# Nanobody edits against an acidobacterial S4 domain protein

The binder covers a surface built from the edge of a helix, the loop that follows it, a pair of strands joined by a turn, and a further strand toward the C-terminus. The surface mixes exposed hydrophobic side chains with charged and polar groups, and belongs to an RNA-binding S4 domain-containing protein from Acidobacteriota.

Target sequence: MRLDLFLKKTHLVKRRELARELCDEGMVRVDGTPRKASFEVKPDMELEFPLYNRIIRAQVLNLPEGTVARGDQWTYIEILEEKWAPMDDGSVSDPMLPRPKSPTFH

The binder is a 117-residue nanobody, numbered sequentially like the target rather than by an antibody scheme.

Starting design: QVQLVESGGGLVQAGDSLRLSCAASGRTDRLILMGWFRQAPGKERERVASISLLDGSIDYADSVKGRFTISRDNAKRTLYLQMNTLKPEDTAVYYCAAIDKGYSGYWGQGTQVTVSS

Folding the sequences together gives this model.
Amino acid sequence: MRLDLFLKKTHLVKRRELARELCDEGMVRVDGTPRKASFEVKPDMELEFPLYNRIIRAQVLNLPEGTVARGDQWTYIEILEEKWAPMDDGSVSDPMLPRPKSPTFH
Amino acid sequence: QVQLVESGGGLVQAGDSLRLSCAASGRTDRLILMGWFRQAPGKERERVASISLLDGSIDYADSVKGRFTISRDNAKRTLYLQMNTLKPEDTAVYYCAAIDKGYSGYWGQGTQVTVSS
Repeated sequence: MRLDLFLKKTHLVKRRELARELCDEGMVRVDGTPRKASFEVKPDMELEFPLYNRIIRAQVLNLPEGTVARGDQWTYIEILEEKWAPMDDGSVSDPMLPRPKSPTFH
Repeated sequence: QVQLVESGGGLVQAGDSLRLSCAASGRTDRLILMGWFRQAPGKERERVASISLLDGSIDYADSVKGRFTISRDNAKRTLYLQMNTLKPEDTAVYYCAAIDKGYSGYWGQGTQVTVSS
């Protein structure tokens, strides 16, 4: 599946034209390498791309064959890391989705 | 490739306002994300506010919502943080940060903000 189409079908980018633009500007990486909009995405590849005010690193789980309902995109992609800014000593954390909130006290 | 220089920190009283500035120089045309972090003594560095230069989306830490405002002057390549109704718990070193299209990250050296009772 084309990289721009994957980003559009999974609702990670609102419009395919925007997805193409991000790819052509070198802002979408596949397995650490910037790729063009026409690049073929396969399961187990790792994507890195801007989403809202974060940089997302995510793994492709599967390729959609039809329309993907909002909320179902997580069947096809798993978030591995959310970057807000450069990590410093690993002390910065900013969870994107609901997670267990069990702070460890020091 | 990008340098960030913060200014505007200082010592103020609780309830006061303060405006931080971050001057960006170098290849600033490649920046895609900017924001403010802070670190209080003995605590982890935390996000305060962020802005996407791609779509303009803004996010704030819950502790500062309604009191702090992030903004940017594109003509001057400057990021701002307007801090209103300051509290002693806002005392920290405040850092400007940016990420470029190549996913390189940049930090300023920080500016001290001290809020006394």

All structures and binding effects here are computed, and only experiments could confirm them. Each candidate is made from the running best and compared with it.

## The binding loops around target M27 and N53

The first candidate, L54Y/K101L/S104E, ranks worse than the starting design. Binder L54 in CDR2 lies against target M27 and P50, while K101 in CDR3 touches M27 and forms a salt bridge with target E25. Binder S104 has no steady contact. The candidate has no reliable pose, so its contacts cannot be read. Leucine cannot keep the salt bridge, which is one possible cost among these edits.

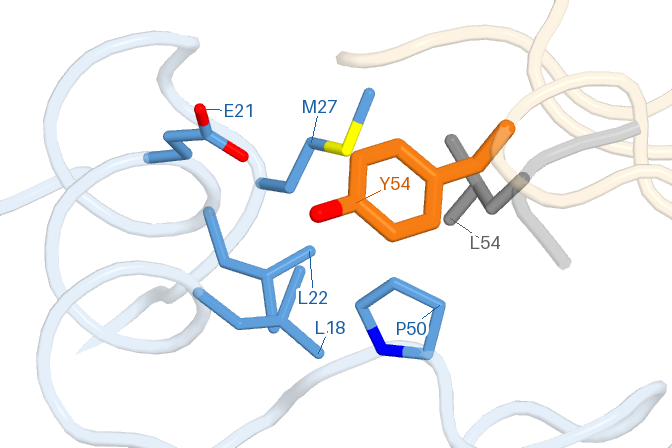
Binder edit L54Y near target L22, M27 and P50, with the old side chain gray, the new one orange and target residues blue. In every panel, a dashed line is a polar contact in that particular model; only those that persist from model to model count as bonds in the text.

L33V is predicted to be harmful. Binder L33 in CDR1 rests on target N53, R54 and I55, and with valine the complex cannot be placed with confidence. The shorter, β-branched side chain may fail to reach this turn.

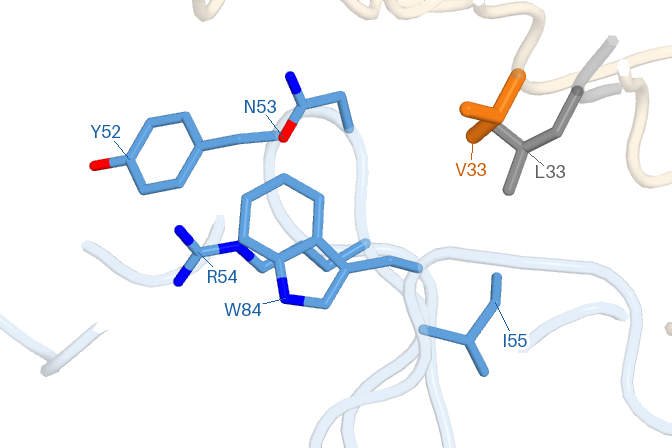
Binder edit L33V beside target N53, R54 and I55.

G35R/L54Y/S57G comes out far behind in the prediction. Binder G35 in CDR1 only grazes target W84, S57 in CDR2 brushes target Y52 and N53, and L54 is again exchanged for a bulkier ring. No dependable pose emerges, and the loss cannot be assigned to one edit. The starting design remains the running best.

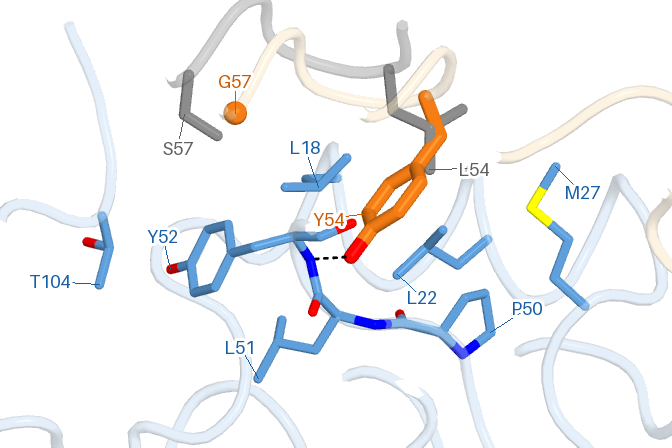
Binder edits L54Y/S57G near target M27, P50 and Y52.

## CDR2 and the target's turn

With D55W, the nanobody is predicted to bind more tightly. Binder D55 makes only a glancing contact with target Y52, whereas tryptophan spreads across target L22, P50, L51 and Y52. A broad aromatic face plausibly suits this hydrophobic patch better than a small carboxylate does. Nearby, binder S50 and S57 gain hydrogen bonds to target N53. This candidate becomes the running best.

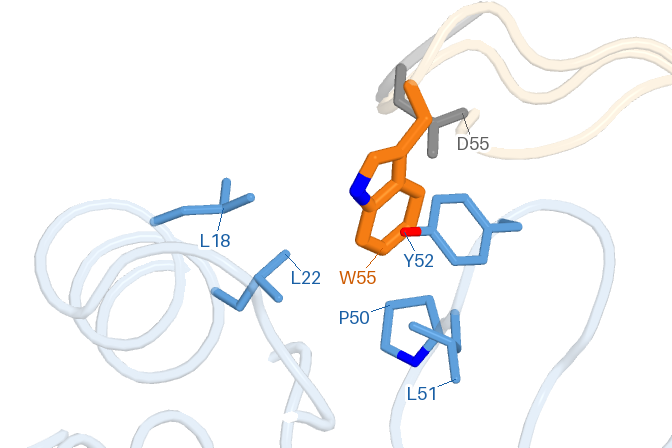
Binder edit D55W with target L22, P50, L51 and Y52.

S57L is expected to be a much weaker binder. Binder S57 bonds to target N53 through both backbone and side chain. Leucine keeps the backbone bond and leans on target Y52, but has no hydroxyl to offer, and binder S50 also loses its backbone bond to N53. The added hydrophobic contact apparently does not repay the disturbed polar network.

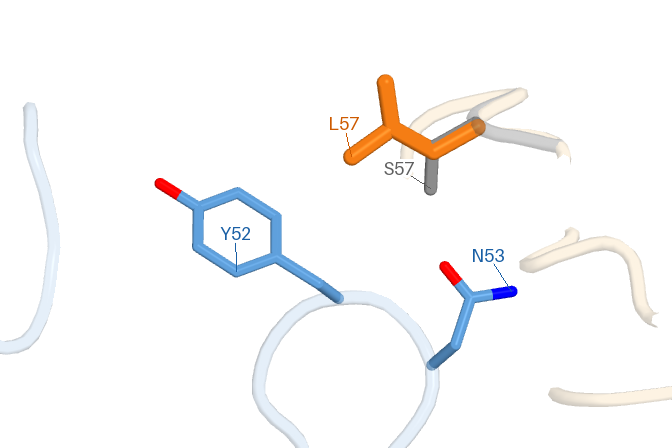
Binder edit S57L beside target Y52 and N53, with the old binder overlaid on the new pose.

W55R ranks far worse. It gives up the binder ring that covers target L22, P50, L51 and Y52, and the pose becomes uncertain. Arginine is long, but its flexible chain and charged tip are probably a poor substitute on a largely nonpolar patch.

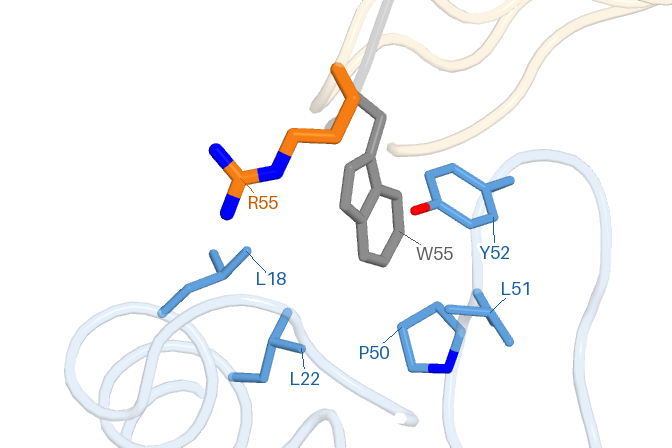
Binder edit W55R overlaid on the earlier pose, near target L22, P50, L51 and Y52.

## CDR3 and CDR2 along the target's strands

Y106W comes out behind in the prediction. Binder Y106 in CDR3 just reaches target P86, and tryptophan finds no steady partner. Binder W55 picks up a contact with target L18, and these small changes do not explain the decline.

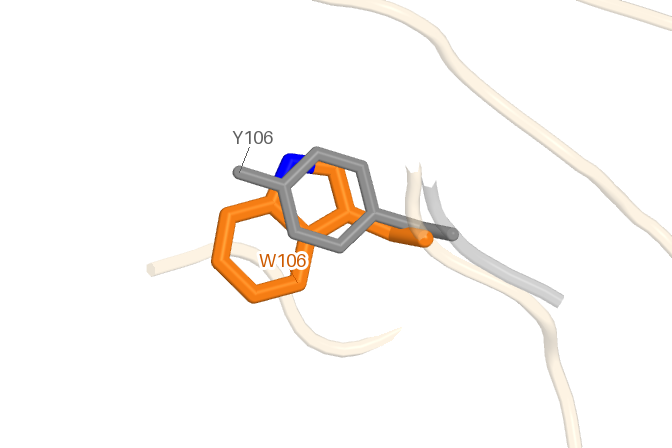
Binder edit Y106W, with no target residue close enough to be drawn.

S57T/G102K/Y103Q is predicted to bind more weakly. Binder T57 preserves the hydrogen bonds to target N53 and adds contact with target Y52, while K102 retains the backbone bond to target R29. The clearest change is at binder Y103, which bonds to the backbone of target M27 and F49 and lies against R29, E48 and I55. Glutamine loses those bonds and only skims the site. That is a likely cost, although the edit is not isolated and the binder framework also loses contacts with target A85 and D94.

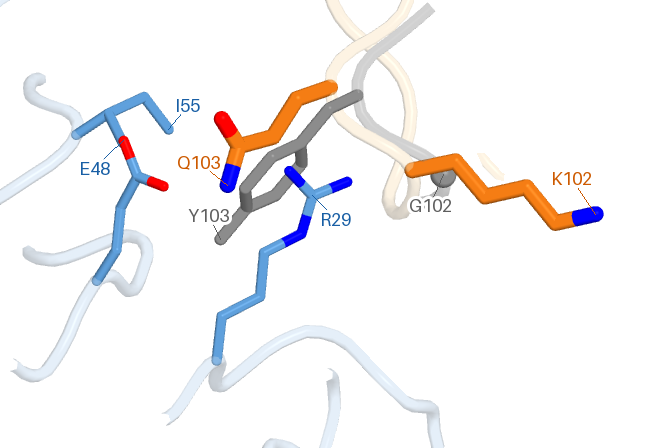
Binder edits G102K/Y103Q near target R29, E48 and I55, with the old binder overlaid on the new pose.

For S50I/K101V/Y103K, the expectation is a much weaker binder. The edits remove the binder S50 hydroxyl beside target N53 and W84, the K101 charge paired with target E25, and the Y103 ring next to target R29. No convincing pose remains. Any of these losses could matter, as could a new lysine close to that arginine.

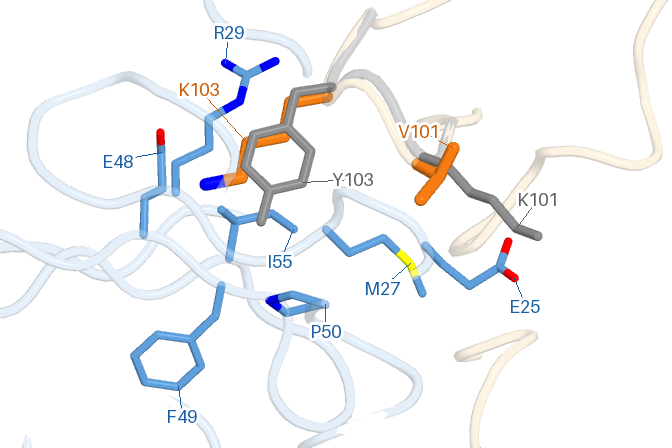
Binder edits K101V/Y103K overlaid on the earlier pose, near target E25, M27, R29 and E48.

D59G ranks worse. Binder D59 in CDR2 rests against target N53 and forms a salt bridge with target R54. Glycine loses the bridge and hardly reaches N53, and hydrogen bonds from binder S50 and S57 to N53 disappear too. The aspartate may therefore both pair with the charge and steady its neighbours.

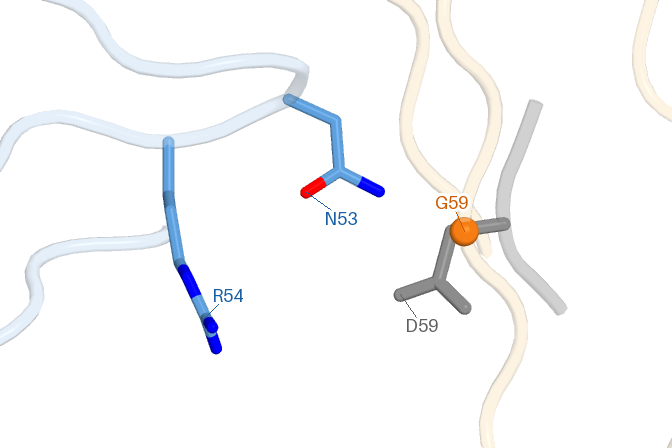
Binder edit D59G beside target N53 and R54.

W55M is predicted to be very harmful. Methionine replaces the binder ring on target L22, P50, L51 and Y52 with a thin, flexible chain, and the model no longer settles on a pose. Hydrophobicity alone seems insufficient, which points to the breadth and rigidity of tryptophan.

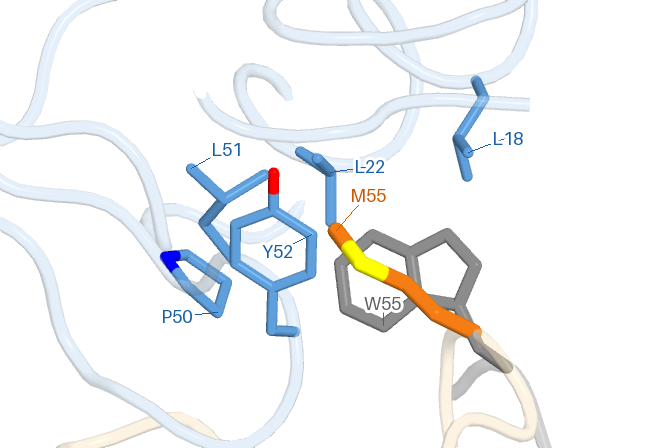
Binder edit W55M with target L22, P50, L51 and Y52.

Y103D falls far behind in the prediction. This edit isolates binder Y103, removing its bonds to the target backbone and its packing on target R29, E48 and I55. The pose becomes unreliable. Aspartate is probably too short to fill the site and may be repelled by E48. The running best still carries only D55W.

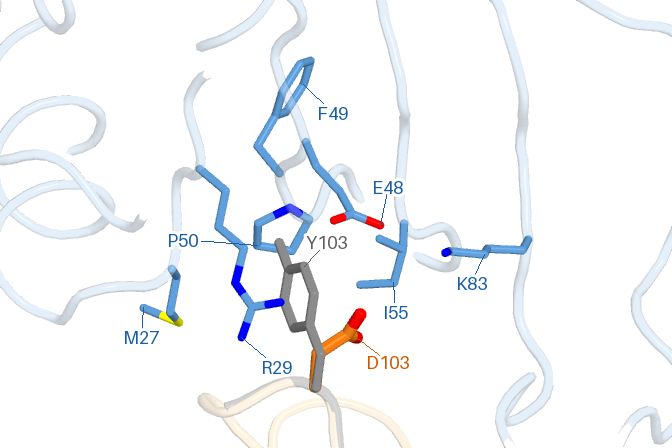
Binder edit Y103D overlaid on the earlier pose, near target M27, R29, E48 and I55.

## CDR1 and the neighbouring loops

I32Y/L33M/G35F is expected to be a stronger binder. In CDR1, binder I32 is only in light contact with target M27, P50 and I55. Tyrosine packs against them and hydrogen-bonds to the backbone of target L51, Y52 and R54. Binder M33 keeps the leucine's contact with target N53 but not with I55, and F35 covers target W84 and P86, where glycine offered almost nothing.

The pose shifts: binder R30 gains a salt bridge with target E25, while binder R47 loses its bridge to target D94 and binder L54 leaves target P50. Better filling of the interface could account for the gain, but no single edit can be credited. All three are carried into the new running best.

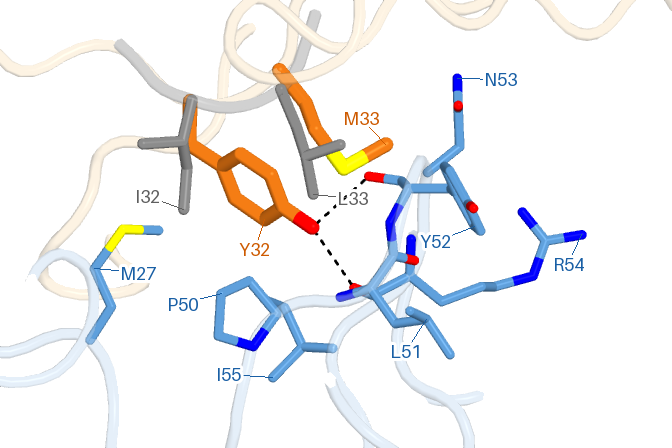
Binder edits I32Y/L33M with target M27, P50, N53 and I55.

S57H/D59Q/G105H ranks far worse. The edits replace the binder S57 hydroxyl at target N53, neutralize the D59 charge facing target R54, and add bulk at G105, whose backbone bonds to that of target G90. No trustworthy pose results. Crowding and loss of the salt bridge are both plausible causes.

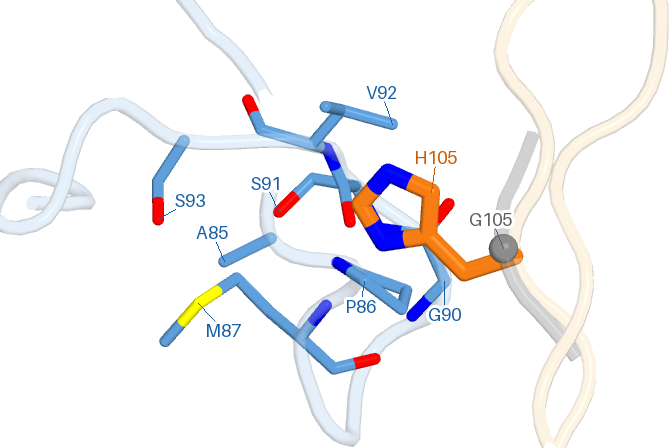
Binder edit G105H overlaid on the earlier pose, near target P86, M87, G90 and V92.

W55N is predicted to bind much more weakly. In the shifted pose, binder W55 still covers target P50, L51 and Y52, and with asparagine there is no clear placement. A small polar amide presumably leaves that patch uncovered. The contacts do not explain why the starting design held a pose with the similarly sized aspartate.

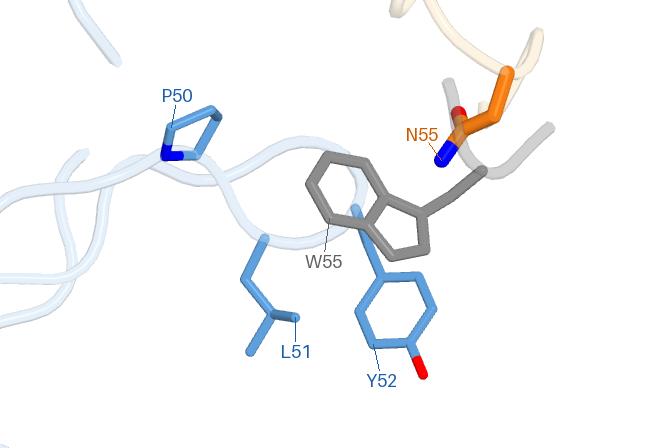
Binder edit W55N beside target P50, L51 and Y52.

F35M comes out ahead in the prediction. Binder F35 lies on target W84 and P86, while methionine keeps only the P86 contact. A flexible side chain might fit with less strain, but the contacts themselves do not explain the improvement. The edit is kept.

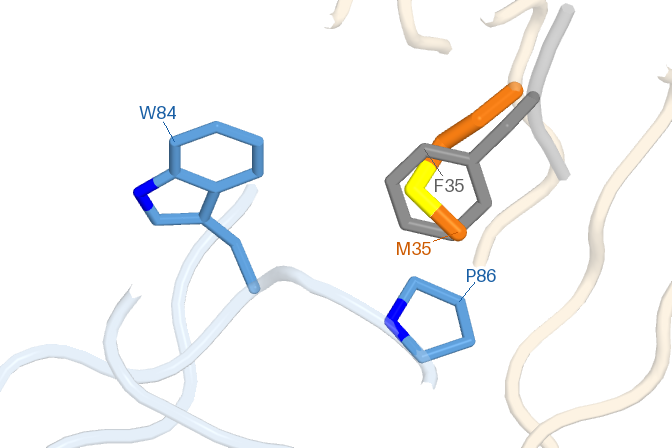
Binder edit F35M beside target W84 and P86.

## The whole interface

The best design overall carries I32Y/L33M/G35M/D55W. It ranks far better than the start, and its interface is predicted with confidence.

Final design: QVQLVESGGGLVQAGDSLRLSCAASGRTDRLYMMMWFRQAPGKERERVASISLLWGSIDYADSVKGRFTISRDNAKRTLYLQMNTLKPEDTAVYYCAAIDKGYSGYWGQGTQVTVSS

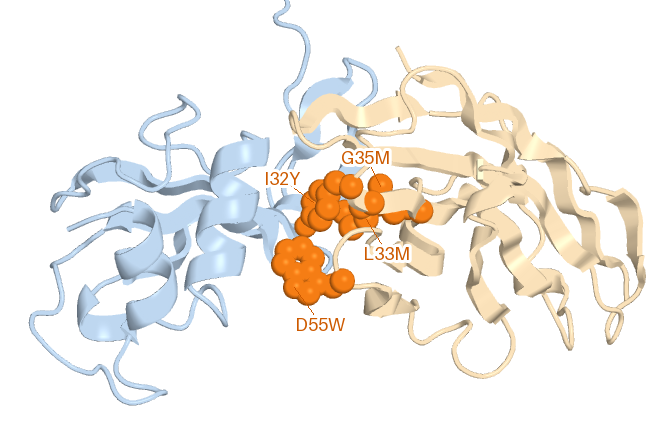
The final complex, with the target pale blue, the binder pale orange and side chains that differ from the start as orange spheres.

The predictions favor aromatic side chains at two binder positions: W55 over target P50, L51 and Y52, and Y103 against target R29, E48 and I55. Binder Y32 also combines packing with bonds to the target backbone, though its benefit is seen only alongside M33 and the edit at position 35. There, methionine is preferred to phenylalanine beside target P86, next to where binder F37, I99 and W107 cover the W84–P86 stretch.

Around target N53 and R54, the predictions favor a small hydroxyl side chain at binder 57 and an acidic one at 59, with S50 completing the network. Binder R30 and K101 supply positive charge for target E25, although neither is tested alone.

They argue against trading binder W55 for a flexible or small polar residue, putting aspartate at 103, replacing S57 with leucine, stripping the side chain from D59, or shortening position 33 to valine. Extra bulk at binder 106, where it finds no target partner, is also disfavored.